Mutating a nanobody against a chagasin domain protein

An arginine, long and positively charged, extends from one strand of the site, with a valine and a leucine on other strands. The target is a proteinase inhibitor I42 chagasin domain-containing protein from Hyphomicrobiales, possibly just one domain of it, and the binder is a nanobody. All structures and binding changes here are computed by a model, not measured.

Target sequence: MALALAAPVARAQQAMRLAPGESRVLTFAENPSTGYTWAIDKAASQGLDIVAIEDLGHSRGADMPGAPGTRRWSLRALKPGHAEILFANRRPWERTPIETRRVVVDVAQ

Starting nanobody: QVQLQESGGGLEQPGGSLRLSCATSGVLSSFKEVGWYRQAPGKQRELVATFIGAVGIKYADFVEGRFTISRDNAKNTVYLQMNGLRPEDTAVYYCHALKATGDPDVSALYWGQGTQVTVSS

Here is the predicted structure of the unmutated complex.
């Protein structure tokens, strides 16, 4: 009798604890030559008013066509509160992402 | 907590030169990245040049060999030598630094307050 397999644990949900004014850079692996790029799913996110997020764009890893790289995002804490930001790595014309990343932010009083 | 202090901005004529300095309160070798961004009025902040780790350097395409990043580890200071200045180089130039946080996907980000560079037309 096989037991039901547990779903793989989602990539880290550990809260990022910040004071107002503190900033972080989020760096995610990305290969846009395949059409897959990271974006924020605002509808699946909450508390976005407590942070300022700036897309810093893609950086190539190797200097060759089609090379994978990273996408970076700047995140600055604005005011106390709780935010959950869902990033999705998908082709913009497709509904289903190949990967998601949930970033939890707690900004201290 | 890392503090960054820029200096060396000012007014120059096209073709002129400026040298920017960024004094850091942290040890330069401890940063994943340290370097320069700029922000022109009405534009988003953009990379100019940065050290990556011990030996890496990255320049934005628009630099086109006109700017050189350097550092003095003993003084915990990063420099940007800007030659061949153009009016489109007019911007506030910010020192930036990234430190590891224990999460490989997350770095702590520090900005200086910026120094104004103005290139007259």
């Amino acid at each position: 009798m096989a037991l039901a397999l547990a779903a793989p644990v989602a990539r880290a949900q550990q809260a990022m604890r910040l004071a107002p004014g503190e900033s972080r850079v989020l760096t995610f692996a990305e290969n846009p030559s395949t059409g897959y790029t990271w974006a924020i799913d605002k509808a699946a996110s909450q508390g976005l008013d407590i942070v300022a997020i700036e897309d810093l764009g893609h950086s190539r890893g190797a200097d060759m066509p089609g090379a994978p790289g990273t996408r970076r995002w700047s995140l600055r804490a604005l005011k106390p509160g709780h935010a959950e930001i869902l990033f999705a790595n998908r082709r913009p014309w497709e509904r289903t992402p190949i990967e998601t990343r949930r970033v939890v932010v707690d900004v201290a009083q | 907590q890392v503090q960054l202090q820029e200096s060396g901005g000012g007014l120059e004529q096209p073709g002129g030169s400026l040298r920017l300095s960024c004094a850091t309160s942290g040890v330069l070798s401890s940063f994943k990245e340290v370097g320069w961004y700029r922000q022109a009025p009405g534009k988003q902040r953009e990379l100019v040049a940065t050290f990556i780790g011990a030996v890496g350097i990255k320049y934005a395409d628009f630099v086109e060999g006109r700017f050189t990043i350097s550092r003095d580890n003993a003084k915990n200071t990063v420099y940007l030598q800007m030659n061949g200045l153009r009016p489109e180089d007019t911007a506030v130039y910010y020192c930036h630094a990234l430190k590891a946080t224990g999460d490989p996907d997350v770095s702590a980000l520090y900005w200086g307050q910026g120094t104004q560079v103005t290139v007259s037309s």

Residues are numbered sequentially along each chain, not by an antibody scheme. At the start, the binder's E33 in CDR1 forms a salt bridge with that arginine, R72, and its K58 in CDR2 hydrogen bonds to target S59. In CDR3, binder D105, S107 and L109 pair backbone to backbone with target T27, V25 and S23. Every mutation is made in the binder, on the best design so far, called the incumbent.

1. Consider A54R in CDR2. Does it raise, lower or preserve predicted binding? It roughly preserves it. Neither alanine nor arginine makes a lasting target contact here, so the added charge appears to have no partner. The starting design remains the incumbent.

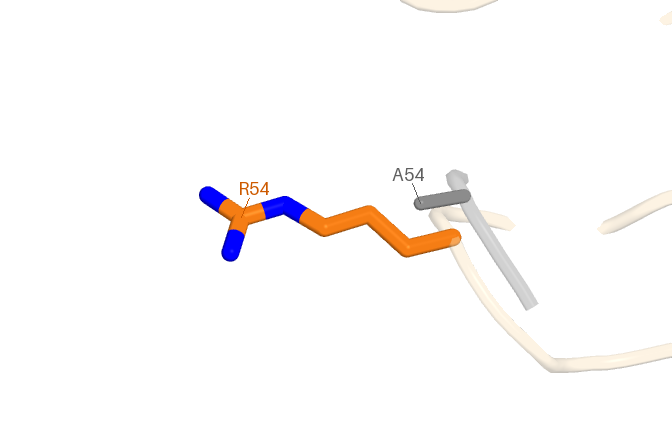
A54R, with no target residue near enough to draw; close-ups show old side chains in gray, new ones in orange and target residues in blue. Here and below, any dashes link polar atoms that lie close in one sampled model; a bond that most other predictions lack is treated as absent in the text.

2. If A54R and V55G were the only differences from the incumbent, would predicted binding remain the same? No, it would increase. Neither CDR2 position holds a target contact before or after. Elsewhere, binder Y37 now rests against target L56, binder R45 forms a salt bridge with target E54, and binder K58 bonds to the backbone of target R60. Since A54R alone changes little, the glycine probably matters, perhaps by letting the loop settle differently, though it is never tried without R54. Both mutations carry forward.

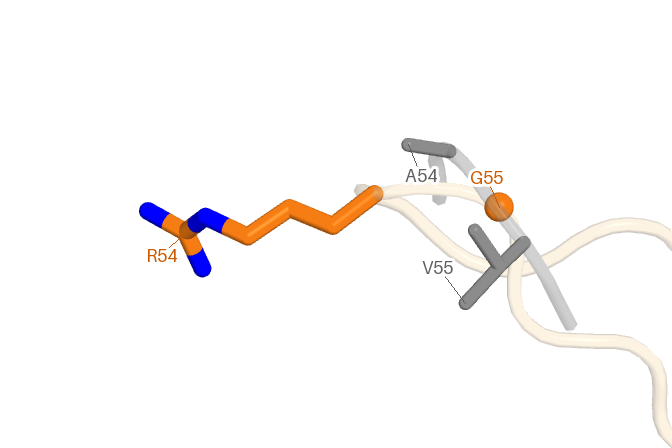
A54R and V55G, with no target residue within drawing range.

3. Would S107R with L109F disrupt binding? Yes, severely, in the prediction. In the incumbent, both CDR3 residues bond to the target strand, and L109 nestles against target S23, R24, V25 and S74. The model cannot place the variant reliably. Larger side chains may crowd the paired strands, but either mutation could be responsible.

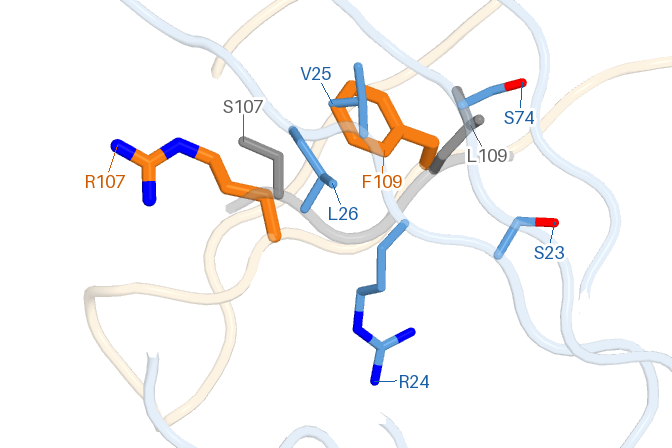
S107R and L109F laid onto the incumbent's pose, beside target S23, R24, V25, L26 and S74.

4. Suppose you are deciding whether to order G56S. Is it expected to bind better or worse than the incumbent? Worse. This CDR2 position has no persistent target contact as glycine or serine, so contacts do not explain the drop. The loop may need a backbone shape that glycine adopts more easily.

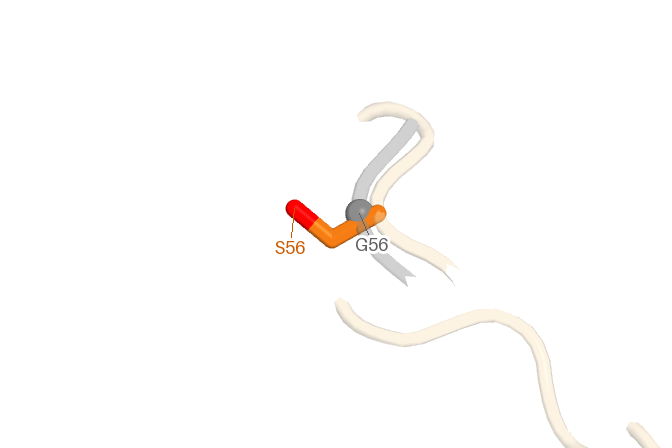
G56S, with no target residue close enough to show.

5. With E33M, is modelled binding tightened or loosened? Loosened, and by a lot. Uncharged methionine gives up the salt bridge to target R72 and finds no steady replacement. The contacts that binder Y37, R45 and K58 gained in design 2 also vanish, suggesting that the bridge helps position the whole nanobody.

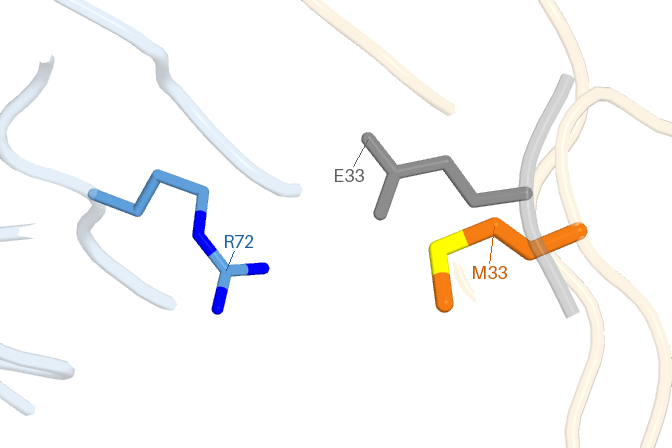
E33M beside target R72.

6. Consider K58E in CDR2. Does predicted binding rise, fall or hold? It rises. Lysine bonds to the backbone of target R60, whereas glutamate bonds to target S59 and the backbones of R60 and G61. A carboxylate can accept hydrogen bonds from hydroxyls and backbone NH groups, which probably suits this loop, and a negative charge may sit more comfortably near R60. This design becomes the incumbent.

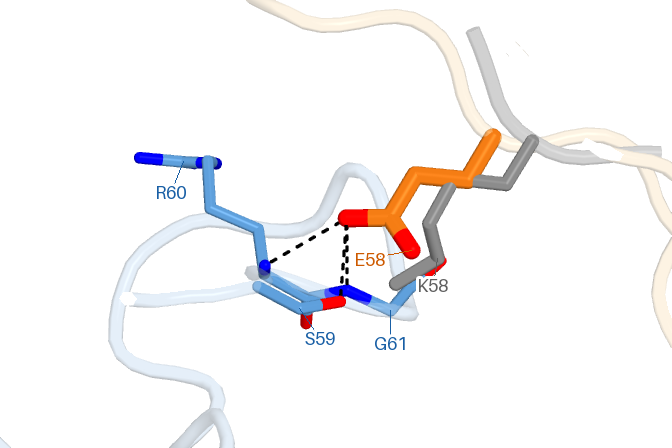
K58E with target S59, R60 and G61.

7. If only E33D and E58S were changed, would computed binding stay the same? No, it would decrease sharply. Aspartate keeps the salt bridge to target R72, but serine loses glutamate's bonds to target S59, R60 and G61. That loss is the visible suspect, although the shorter acid at 33 may also contribute.

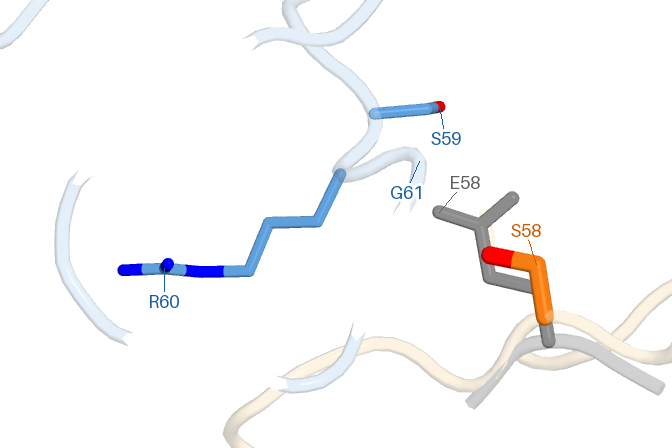
E58S with target S59, R60 and G61.

8. Would E33R disrupt predicted binding? Yes, badly. The new arginine lies against target R72, putting positive charge beside positive charge where there was a salt bridge. Together with E33M, this suggests that position 33 needs a negative charge and that touching R72 is not enough.

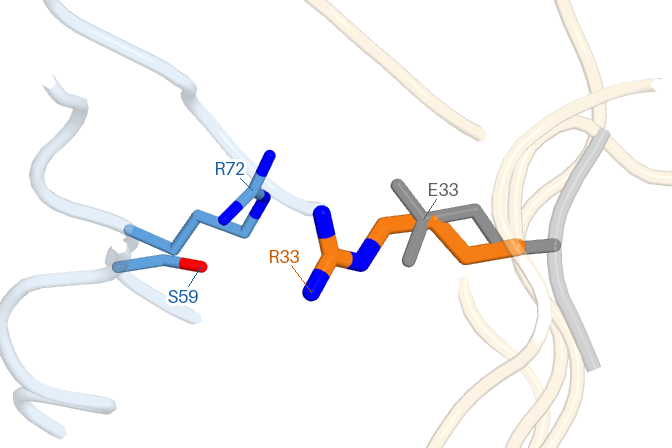
E33R near target S59 and R72.

9. You are weighing an order for E58Y with L109Y. Should you expect better or worse binding? Much worse. Tyrosine at 58 leans on target A62 but loses the hydrogen bonds to the S59 to G61 stretch. Tyrosine at 109 keeps leucine's backbone bond and its neighbours. The contacts point toward position 58, but the mutations are not separated.

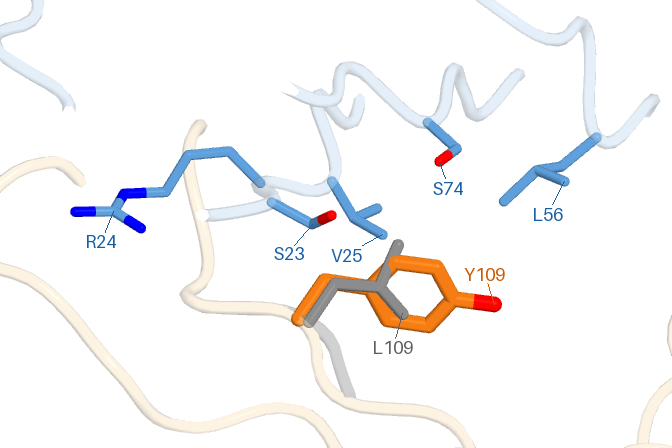
L109Y among target S23, R24, V25, L56 and S74.

10. With L98M and L109W, both in CDR3, does predicted binding tighten or loosen? It loosens greatly. Methionine gives up leucine's contact with target V25 and only grazes R72. Tryptophan still meets target R24 and V25 and reaches L56, but loses S74 and the backbone bond to S23. The big ring may pry the strands apart, though either change could be costly.

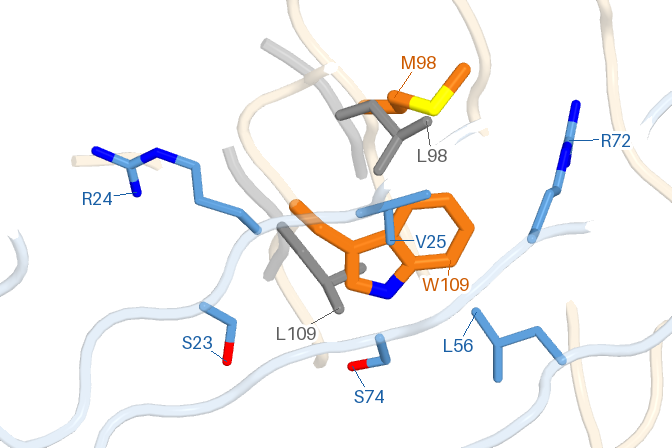
L98M and L109W with target S23, R24, V25, L56, R72 and S74.

11. Consider S107T. Does it raise, lower or preserve modelled binding? It lowers it. The backbone bond to target V25 survives, but binder L109 loses touch with target S74. Threonine's extra methyl group may nudge this stretch of CDR3 out of place.

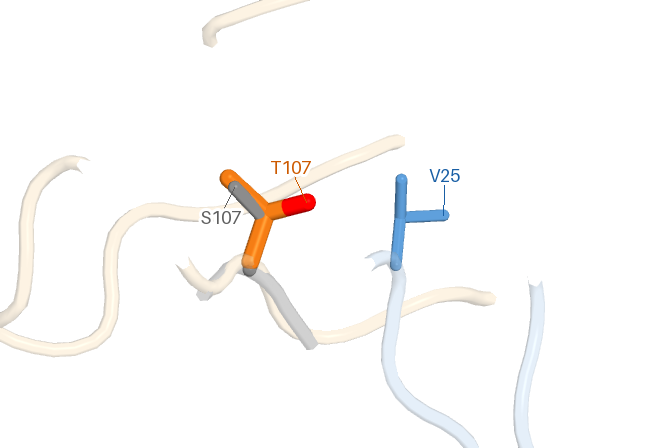
S107T beside target V25.

12. If L98F were the sole difference, would predicted binding remain the same? No, it would increase. Leucine touches target V25, while phenylalanine spans both V25 and R72, and binder Y37 gains a hydrogen bond to R72. A flat aromatic ring can lie against an arginine while covering a hydrophobic neighbour, which plausibly explains the gain. L98F joins the incumbent.

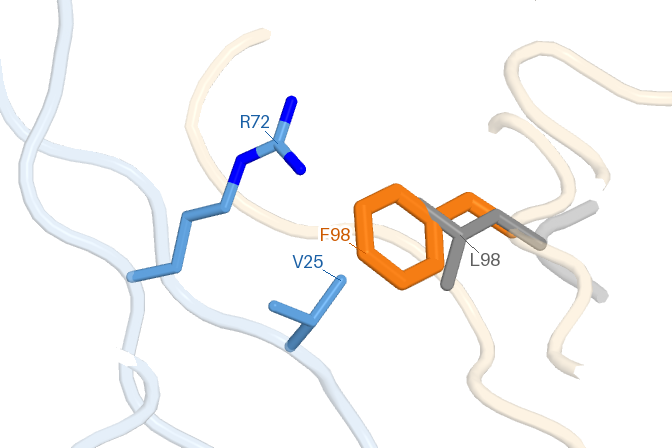
L98F with target V25 and R72.

13. Would F98V disrupt binding? Yes, the model predicts a drop. Valine keeps the contact with target V25 but loses R72, apparently being too short to span them.

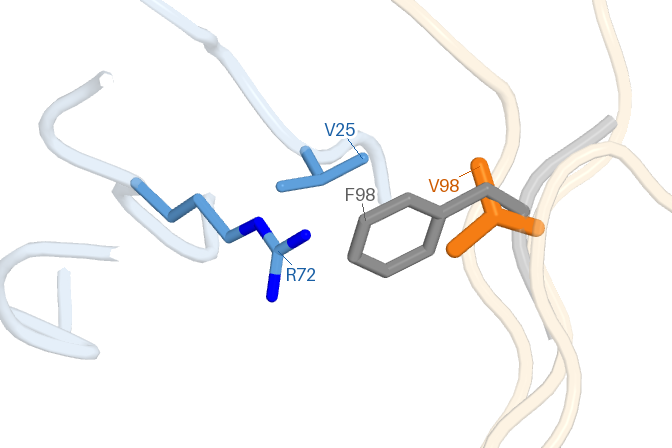
F98V with target V25 and R72.

14. Before ordering E33Y with V106T, would you expect it to bind better or worse? Far worse is the prediction. Tyrosine removes the charge paired with target R72, and threonine adds a hydroxyl where CDR3's valine sits against target M16, R24 and L26. No dependable binding arrangement emerges, so the new contacts are unknown. The result fits the earlier losses at 33 without isolating either mutation.

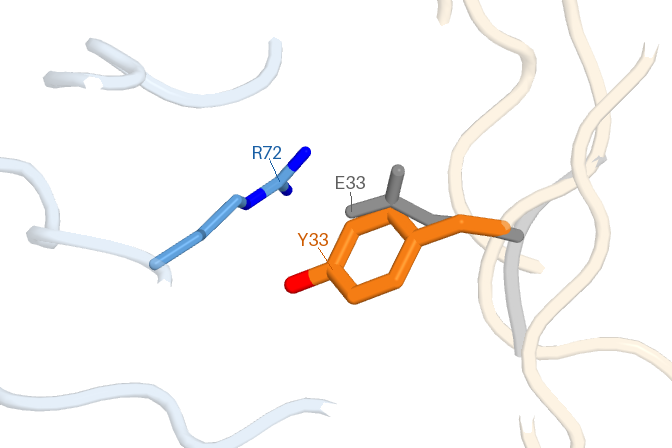
E33Y laid onto the incumbent's pose, beside target R72.

15. With F98P, is computed binding tightened or loosened? Greatly loosened. The ring that meets target V25 and R72 is gone, and the model finds no convincing placement for the nanobody. Proline also lacks a backbone NH and restricts the chain, so it may distort the base of CDR3.

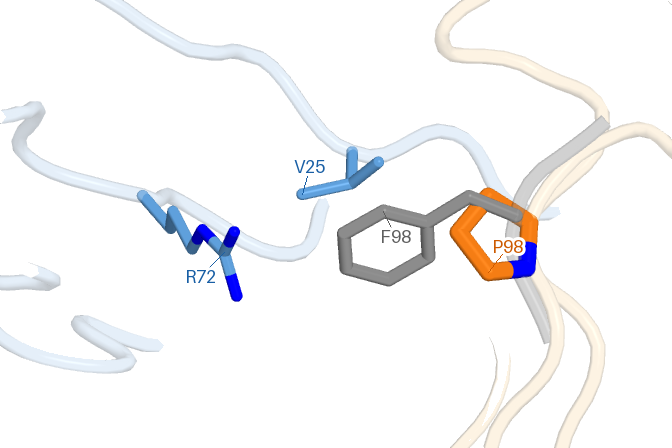
F98P laid onto the incumbent's pose, with target V25 and R72.

16. Consider F98Y with A108S. Does predicted binding go up, go down or stay put? It goes down. Tyrosine retains target V25 but not R72, and binder Y37 loses its bond to R72. Position 108 only brushes target S23 and R24 as either residue. The tyrosine hydroxyl may shift the ring, though a cost from A108S cannot be excluded.

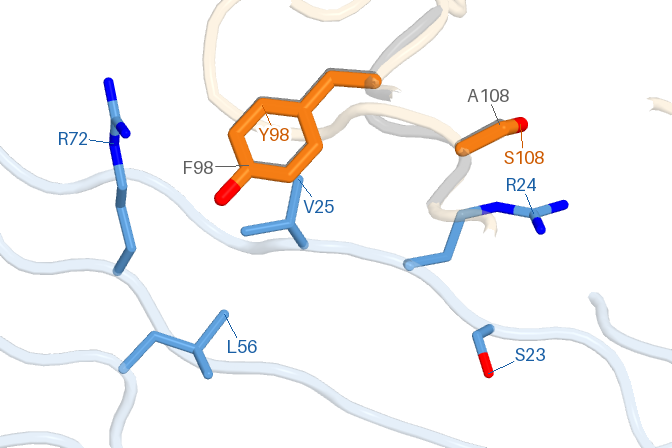
F98Y and A108S with target S23, R24, V25, L56 and R72.

17. If V106M and S107V were the only differences, would modelled binding hold steady? No, it would fall steeply. Methionine keeps target M16 and R24 but loses L26. Valine at 107 keeps the backbone bond to target V25 and adds side-chain contact with it. Binder D105, however, loses its backbone bond to target T27 and its salt bridge to R101, as though that end of the pairing has peeled away. This design cannot apportion the loss.

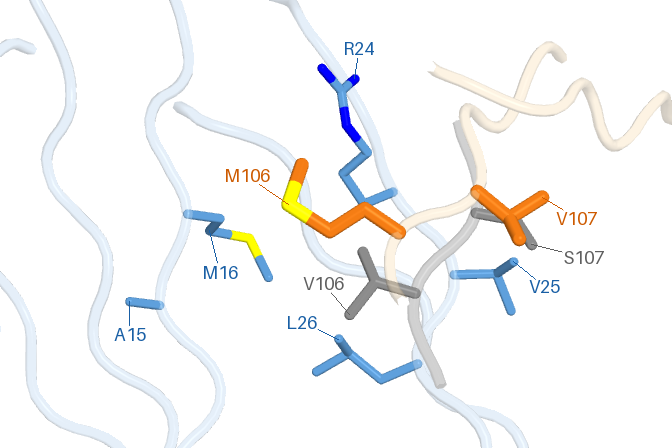
V106M and S107V with target A15, M16, R24, V25 and L26.

18. Would S107V alone disrupt predicted binding? Yes, strongly. Valine again keeps the backbone bond and presses against target V25, while binder L109 loses target S74, as with threonine. Both replacements branch close to the backbone, which may crowd the pairing, and valine also removes the hydroxyl. S107V is thus enough for a large predicted loss without V106M.

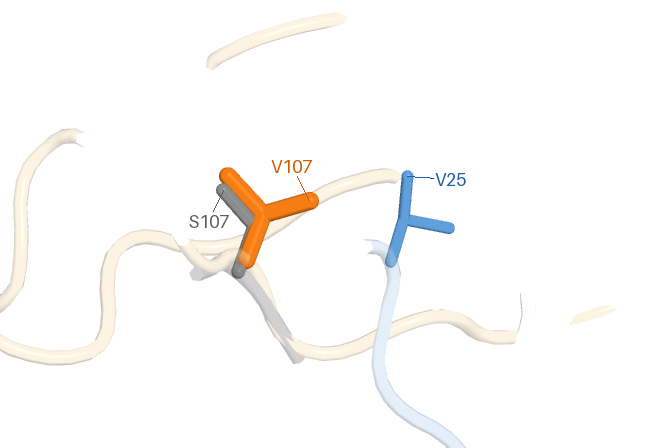
S107V beside target V25.

The best design overall is design 12, which carries A54R, V55G, K58E and L98F and is predicted to bind far better than the start, with a confidently modelled interface.

Final nanobody: QVQLQESGGGLEQPGGSLRLSCATSGVLSSFKEVGWYRQAPGKQRELVATFIGRGGIEYADFVEGRFTISRDNAKNTVYLQMNGLRPEDTAVYYCHAFKATGDPDVSALYWGQGTQVTVSS

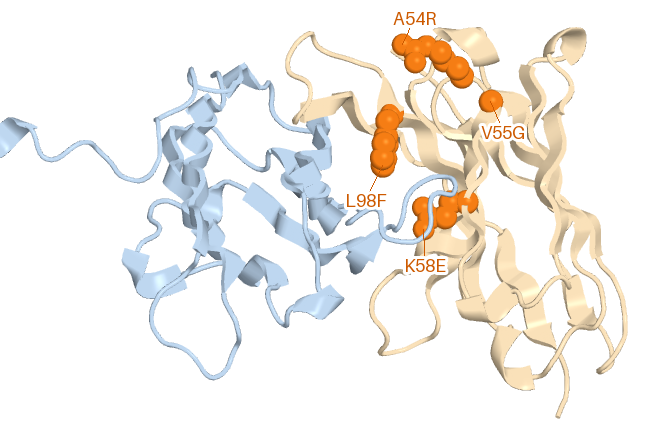
The whole final complex, with the target in pale blue, the binder in pale orange and side chains that differ from the start as orange spheres.

The predictions favor a binder that surrounds target R72 with an acid at 33, a phenylalanine at 98 that also covers target V25, and a hydrogen bond from Y37. They favor glutamate at 58 to bond with target S59, R60 and G61, and glycines at 55 and 56, probably for loop shape. In the final model, binder D61 also pairs with target R60, binder R45 pairs with target E54, and binder Y37 and W111 cover target L56.

Along target S23 to T27, the predictions favor intact backbone pairing with CDR3 and a small serine at 107. D105, V106 and L109 are best retained, though D105 is never mutated and the other two change only alongside further mutations. The changes to avoid are a neutral or positive residue at 33, valine or proline at 98, and branching at 107, with bulky rings at 109 suspect as well.